# Swapping side chains on a minibinder for a Panacea domain

The binder covers a surface made mostly of loops, where exposed phenylalanine, isoleucine, valine and proline side chains lie beside a pair of serines. This surface belongs to the target, an antitoxin SocA-like Panacea domain-containing protein from Bacillota.

Target sequence: MGYNISVRGGVIMSNMMNFAEHIIAVANNNDKFITNLQLQKVMYFSMKTVNADKKFLQNLYDEPFKVWRYGPVVKSVYDKYKIFVSSPIIAQAEIVEDYNIFNDEILKFLDENPFDLVNRSHKEKKWKDNKYKIVFSTSDIEYSLEDVRINNV

Starting binder, 88 residues: MTDEEKIEIAPKYHFRLAEAERKGEPKDELFAEFKAFASSVGTGAIREQLEKLLAEAKQEKTKNDLIIEKIFIEMLEVLDEVEAEKRQ

Structure prediction before any mutation:
């Protein structure tokens, strides 16, 4: 908890929320649309695949992905952008310099079909073992950082 | 179809249309699909959702925001067509 806490409008934002805003800013700066579903999948798979220091990732991962119908979702991020439904997110978002190490992965996954990414997450043991706990499209079952970083099916 | 289902589906048409516009691809078939959908399920809940999203789009002025706004306006015009046809 010694990492910088970003405050906007009197609200303390998690590092994962700041990462979500970084992703939106990267999409905007590259003239790409991003939806809430894409945001969740890009966050997940960028964190899974990035070549980064474990301690850095541990500090970033201050709010978990949860097992939902359409794969891993960070609830606070989903709730912030759900007003857009499946239309492109419209937000004034800021680049977070420390997260520029994700930019290549972000742009790669942003170009992928988000339902292919959903299907990819559905093949993971964590999702398969816990999908029966999903009620009305959500659950409270959390991915650990190890669950995110493990590369198994 | 419930109003909740309608407001989930209309933004998917918006995304598909906006992507086609950004890529310079034809939109005629997608607009026809959206029109048929709105004719079959009614326009009221869809119009309300699109107007809310349009208001959000008008608050931002990037190039992408202008595309997003344009497509919301065009979809609302399709709803106007559907409503006019039902008055006949």
């Amino acid at each position: 908890m010694g990492y910088n806490i970003s405050v906007r409008g009197g609200v303390i934002m998690s590092n994962m929320m700041n990462f979500a805003e970084h992703i939106i800013a990267v999409a905007n700066n590259n003239d790409k649309f991003i939806t809430n579903l894409q945001l969740q999948k890009v966050m997940y798979f960028s964190m899974k695949t990035v070549n980064a220091d474990k301690k850095f990732l541990q500090n970033l991962y201050d709010e978990p992905f949860k097992v939902w119908r359409y794969g891993p979702v960070v609830k606070s991020v989903y709730d912030k952008y759900k007003i857009f439904v499946s239309s492109p997110i419209i937000a004034q978002a800021e680049i977070v310099e420390d997260y520029n190490i994700f930019n290549d992965e972000i742009l790669k996954f942003l170009d992928e079909n988000p339902f292919d990414l959903v299907n990819r997450s559905h093949k993971e043991k964590k999702w398969k073992d816990n999908k029966y706990k999903i009620v009305f499209s959500t659950s409270d079952i959390e991915y650990s950082l190890e669950d995110v970083r493990i590369n198994n099916v | 179809m419930t109003d909740e289902e309608k407001i989930e589906i209309a933004p998917k048409y918006h995304f598909r249309l906006a992507e086609a516009e950004r890529k310079g691809e034809p939109k005629d078939e997608l607009f026809a699909e959206f029109k048929a959908f709105a004719s079959s399920v009614g326009t009221g809940a869809i119009r309300e959702q699109l107007e809310k999203l349009l208001a959000e789009a008008k608050q931002e002025k990037t190039k992408n925001d202008l595309i997003i706004e344009k497509i919301f306006i065009e979809m609302l015009e399709v709803l106007d067509e559907v409503e006019a046809e039902k008055r006949q």

All structures here are computed rather than measured, so every effect on binding is a prediction.

At the start, binder helix 1 lies along target Val85 to Pro88 and reaches Phe33 and Thr35. Helix 3 meets target Ile83 and Phe84, the following loop touches Ile90, and helix 4 covers Phe33, Pro88 and Ile90. Each mutant is built on the incumbent, the best design so far, and compared with it. Every swap is in the binder.

## 1. Position 15

Will the target be bound less tightly with glutamine in place of Phe15? Yes, less tightly, by prediction. The phenylalanine ring rests against target Thr35 and Pro88, and a flexible, polar amide is probably a poor substitute for that flat, nonpolar face. The mutant cannot be placed reliably on the target, and the starting design remains the incumbent.

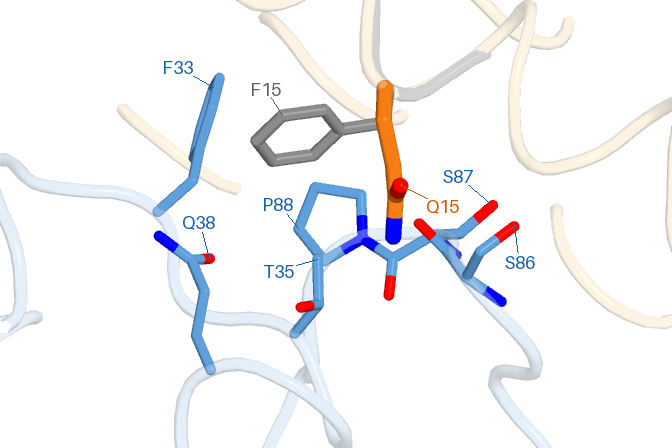
Glutamine (orange) in place of Phe15 (gray), laid onto the earlier pose, with target residues in blue, including Thr35 and Pro88. Only one of the repeated predictions is pictured each time, with dashes for its possible hydrogen bonds; the description keeps to bonds found in a majority of the models.

## 2. Position 12

Can the mutant with glutamate in place of Lys12 out-bind the incumbent? No, the prediction is a tie. Lys12 makes a backbone hydrogen bond to target Ser86, whereas glutamate only grazes that residue. Neither this bond nor the positive charge appears essential. Lys12 is kept.

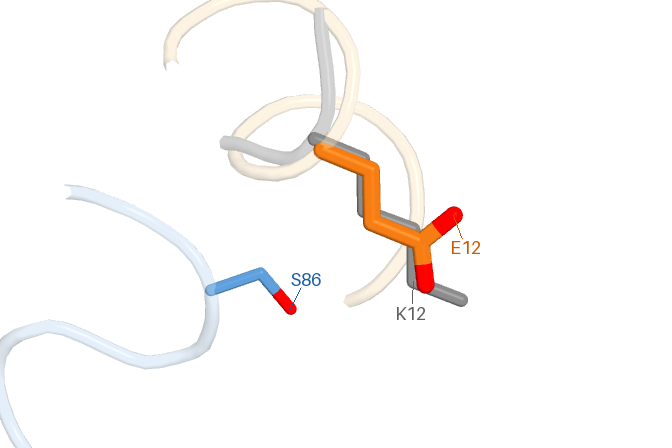
Glutamate in place of Lys12, beside target Ser86.

## 3. Positions 18 and 22

Does putting methionine in place of Ala18 and histidine in place of Arg22 sacrifice binding strength? Yes, predicted strength is lost. Both original residues lean on target Phe33, and the mutant has no dependable pose. Methionine may crowd a space that fits alanine, but the effects of the two swaps cannot be separated. Neither is kept.

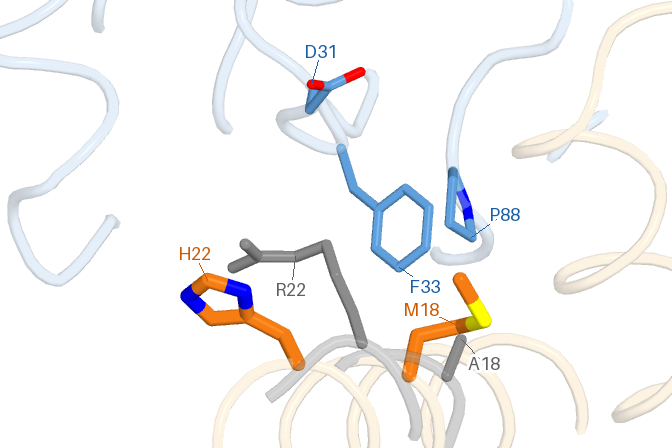
Methionine in place of Ala18 and histidine in place of Arg22, laid onto the earlier pose near target Asp31, Phe33 and Pro88.

## 4. Positions 8 and 68

With tyrosine in place of Glu8 and valine in place of Ile68, how well does this binder bind? Less well than before, the prediction suggests. Glu8 only brushes target Val85 and Ser86, while Ile68 nestles among target Phe33, Pro88 and Ile90. The shorter valine could loosen that hydrophobic cluster, though tyrosine may also be responsible, and the mutant's placement is too uncertain to tell. Both swaps are dropped.

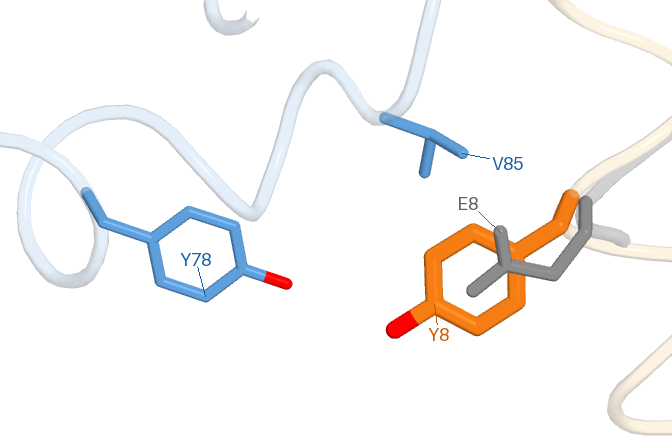
Tyrosine in place of Glu8, laid onto the earlier pose near target Tyr78 and Val85.

## 5. Position 60

Will tyrosine in place of Glu60 let the binder engage the target more strongly? Yes, far more strongly, as modelled. From the binder's loop, glutamate touches only target Ile90, but tyrosine extends across Ile90, Ala91 and Gln92. Binder Lys52 also gains contact with target Ile83. A broad aromatic ring plausibly covers the nonpolar Ile90 better than a carboxylate, which prefers water. This mutant becomes the incumbent.

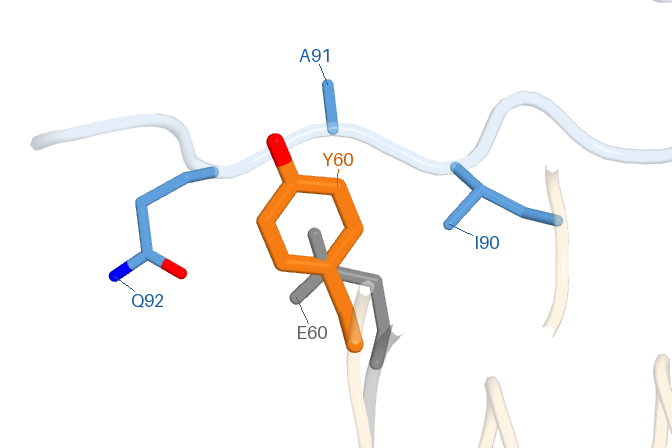
Tyrosine in place of Glu60, with target Ile90, Ala91 and Gln92.

## 6. Positions 53 and 64

Does isoleucine in place of Leu53, with threonine in place of Asn64, reduce the binder's affinity? Yes, it reduces the predicted affinity. Position 53 meets target Phe84 either way. Threonine keeps asparagine's contacts with target Asp31 and Phe33 but loses its hydrogen bond to the backbone of target Lys32. That loss is a possible cause, though neither swap is tested alone. New contacts from binder Ala57 and Asp65 to target Ile90 do not compensate, and the incumbent stands.

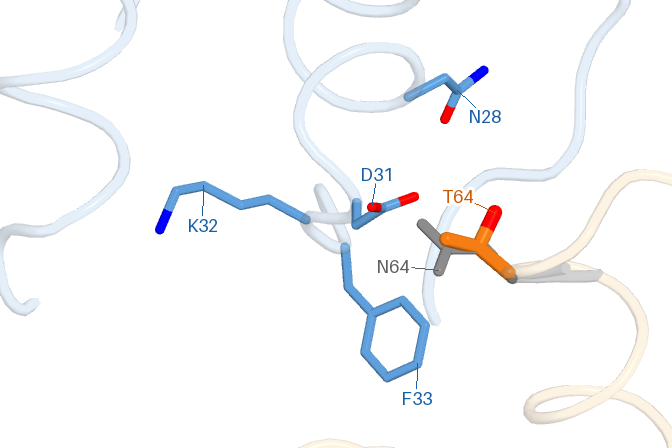
Threonine in place of Asn64, near target Asp31, Lys32 and Phe33.

## 7. Position 22

Will the target be bound less tightly with glutamate in place of Arg22? Yes, far less tightly, by prediction. In the incumbent, arginine lies against target Phe33 and hydrogen-bonds to the backbone of target Asp31. The mutant finds no trustworthy pose. Glutamate cannot donate such a bond, and it may concentrate too much negative charge near target Asp31 and binder Glu19. Arg22 stays.

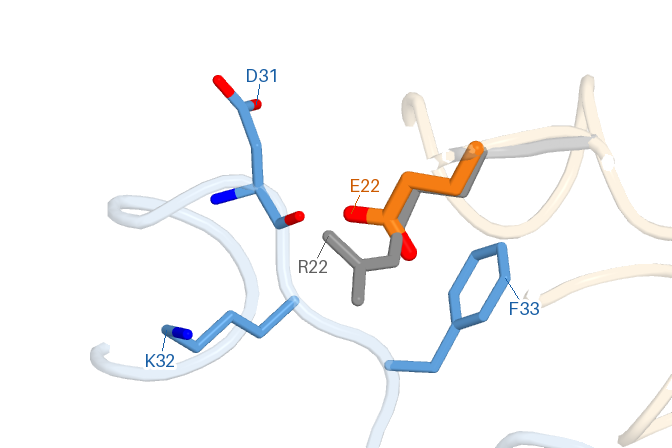
Glutamate in place of Arg22, laid onto the earlier pose beside target Asp31, Lys32 and Phe33.

## 8. Position 11

Can the mutant with serine in place of Pro11 out-bind the incumbent? Yes, it can, by a wide predicted margin. Serine keeps proline's contacts with target Val85 and Ser86 and adds a hydrogen bond to the Ser86 backbone. Proline has no donor to offer and may also strain helix 1.

Other binder residues adjust. Lys12 gives up its bond to target Ser86, while Glu8 forms one and settles against target Val85, and Gln49 bonds to the backbone of target Ile83. Ser11 joins Tyr60 in the incumbent.

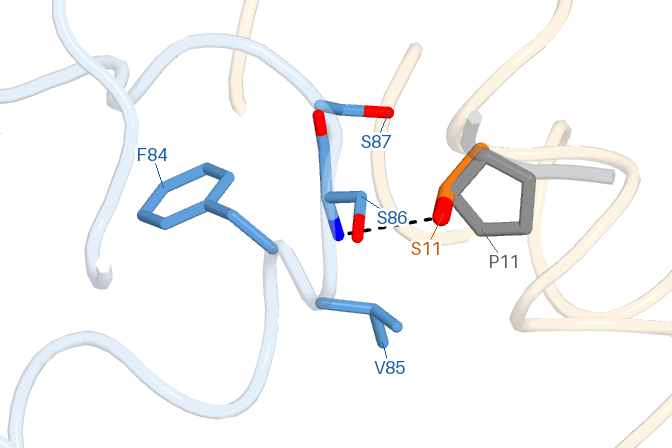
Serine in place of Pro11, alongside target Phe84 to Ser87.

## 9. Position 63

Does glutamine in place of Lys63 sacrifice binding strength? Yes, a great deal of predicted strength is sacrificed. Lysine only skims target Asp31, glutamine makes no lasting contact, and the binder shifts on the target. Lost attraction to the aspartate might contribute, but the contacts do not explain so large an effect. Lys63 is retained.

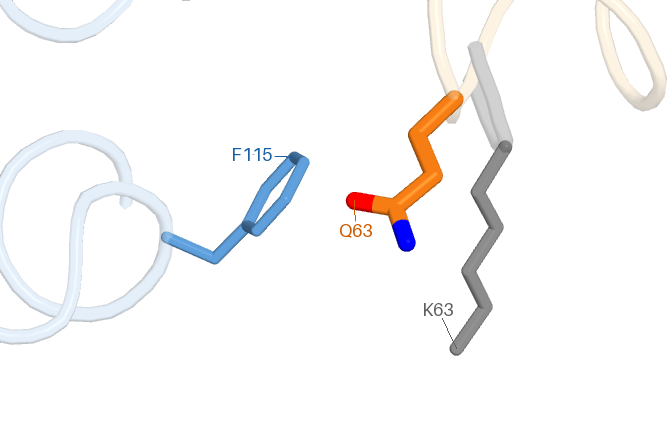
Glutamine in place of Lys63, with the old binder laid onto the new pose and target Phe115 drawn.

## 10. Positions 56 and 65

With isoleucine in place of both Glu56 and Asp65, how well does this binder bind? It is expected to bind better than before. Each acidic residue hardly reaches target Ile90, whereas both isoleucines press against it, and Ile56 also meets target Phe84. Binder Tyr60 loses touch with target Ala91. Matching nonpolar side chains to a nonpolar patch probably explains the gain, although the credit belongs to the pair. Both enter the incumbent.

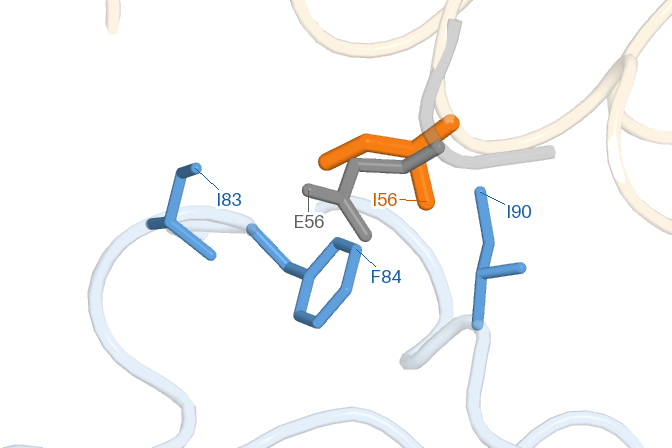
Isoleucine in place of Glu56, with target Ile83, Phe84 and Ile90.

## 11. Position 57

Will valine in place of Ala57 let the binder engage the target more strongly? No, less strongly, as modelled. Valine makes firm contact with target Ile90, which alanine only grazes, but binder Ile56 loses its hold on target Phe84 and Ile90. The added bulk seems to win one contact at its neighbour's expense, and the swap is dropped.

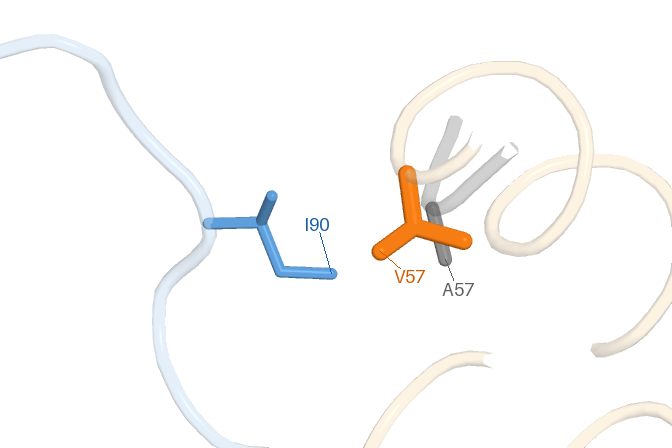
Valine in place of Ala57, beside target Ile90.

## 12. Position 57 again

Does tryptophan in place of Ala57 reduce the binder's affinity? Yes, computed affinity falls sharply. Tryptophan also contacts target Ile90 more fully than alanine, so contacts alone do not account for the fall. Taken with valine, it suggests a tight space where the penalty grows with size. Ala57 stays.

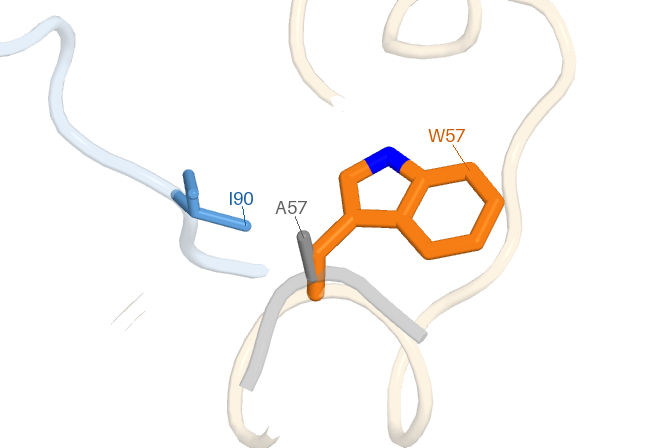
Tryptophan in place of Ala57, beside target Ile90.

## 13. Position 56

Will the target be bound less tightly with valine in place of Ile56? No, about equally tightly, by prediction. Both side chains reach target Phe84 and Ile90, so a slightly smaller branched hydrocarbon appears sufficient. The incumbent keeps Ile56.

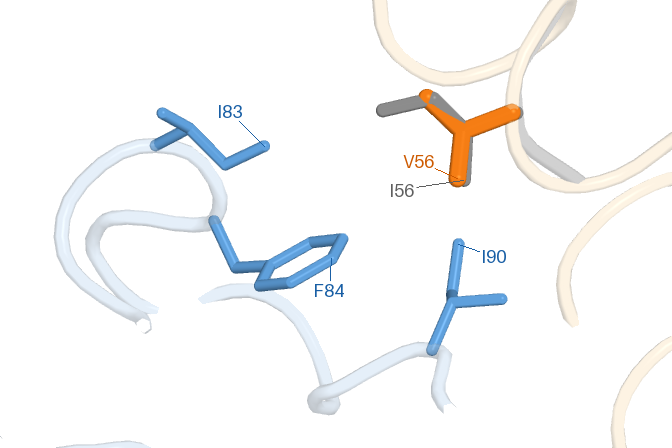
Valine in place of Ile56, with target Ile83, Phe84 and Ile90.

## 14. Positions 19 and 22

Can the mutant with glutamine in place of Glu19 and glutamate in place of Arg22 out-bind the incumbent? No, it is predicted to tie. Position 19 eases away from target Phe33, Glu22 rests on that ring as arginine does, and binder Phe15 gains contact with it.

Glutamate at 22 is very costly in mutant 7, so context evidently matters. Removing the charge at 19 may make room for one at 22, or the swaps adopted since may anchor the binder well enough to tolerate it. The incumbent is unchanged.

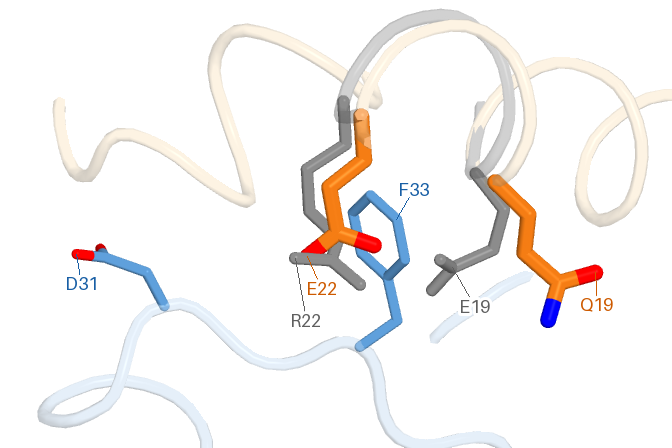
Glutamine in place of Glu19 and glutamate in place of Arg22, near target Asp31 and Phe33.

## 15. Position 52

Does tyrosine in place of Lys52 sacrifice binding strength? No, predicted strength is roughly preserved. Either residue lies against target Ile83, where the hydrocarbon stem of lysine apparently serves as well as a ring. Lys52 is kept.

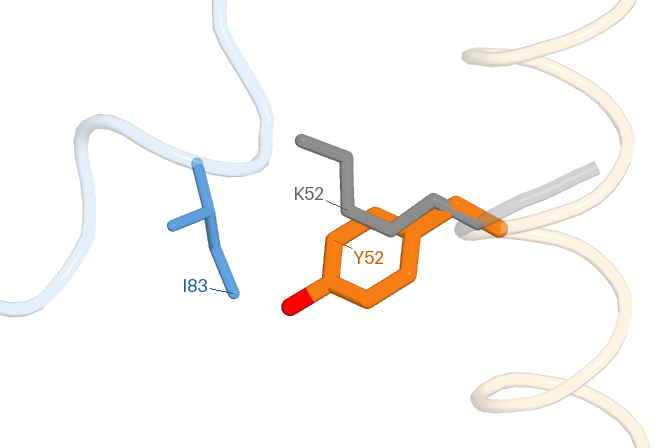
Tyrosine in place of Lys52, beside target Ile83.

## What this target wants from a binder

The best design is mutant 10, with serine in place of Pro11, tyrosine in place of Glu60, and isoleucine in place of Glu56 and Asp65. It is predicted to bind far better than the start, through a confidently modelled interface.

Final sequence: MTDEEKIEIASKYHFRLAEAERKGEPKDELFAEFKAFASSVGTGAIREQLEKLLAIAKQYKTKNILIIEKIFIEMLEVLDEVEAEKRQ

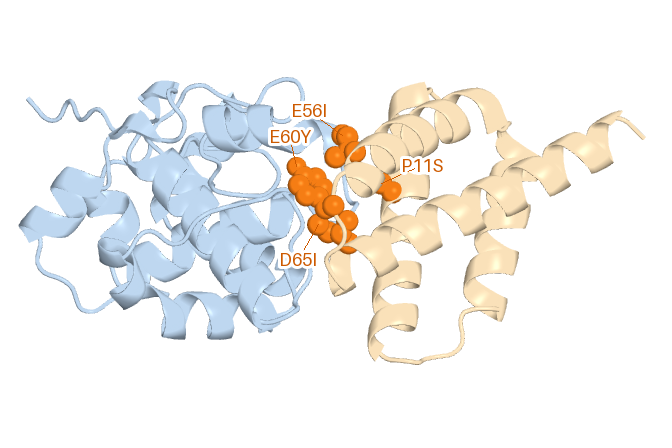
The whole final complex, with the target pale blue, the binder pale orange and the side chains that differ from the start as orange spheres.

The predictions favor nonpolar cover around target Phe84 and Ile90: tyrosine at binder position 60, and isoleucine or valine at 56 together with isoleucine at 65. Beside the backbone of target Ser86 they favor a small hydrogen-bond donor, serine, at binder position 11, and over target Thr35 and Pro88 they favor the ring of binder Phe15. They also support keeping binder Ala18, Asn64 and Ile68 around target Phe33, and Leu53 on target Phe84, though that evidence comes only from paired swaps.

Binder positions 12 and 52 tolerate the replacements tried. The predictions disfavor enlarging Ala57, exchanging Lys63 for glutamine, and placing glutamate at 22, at least in the earlier design where Glu19 remains beside it.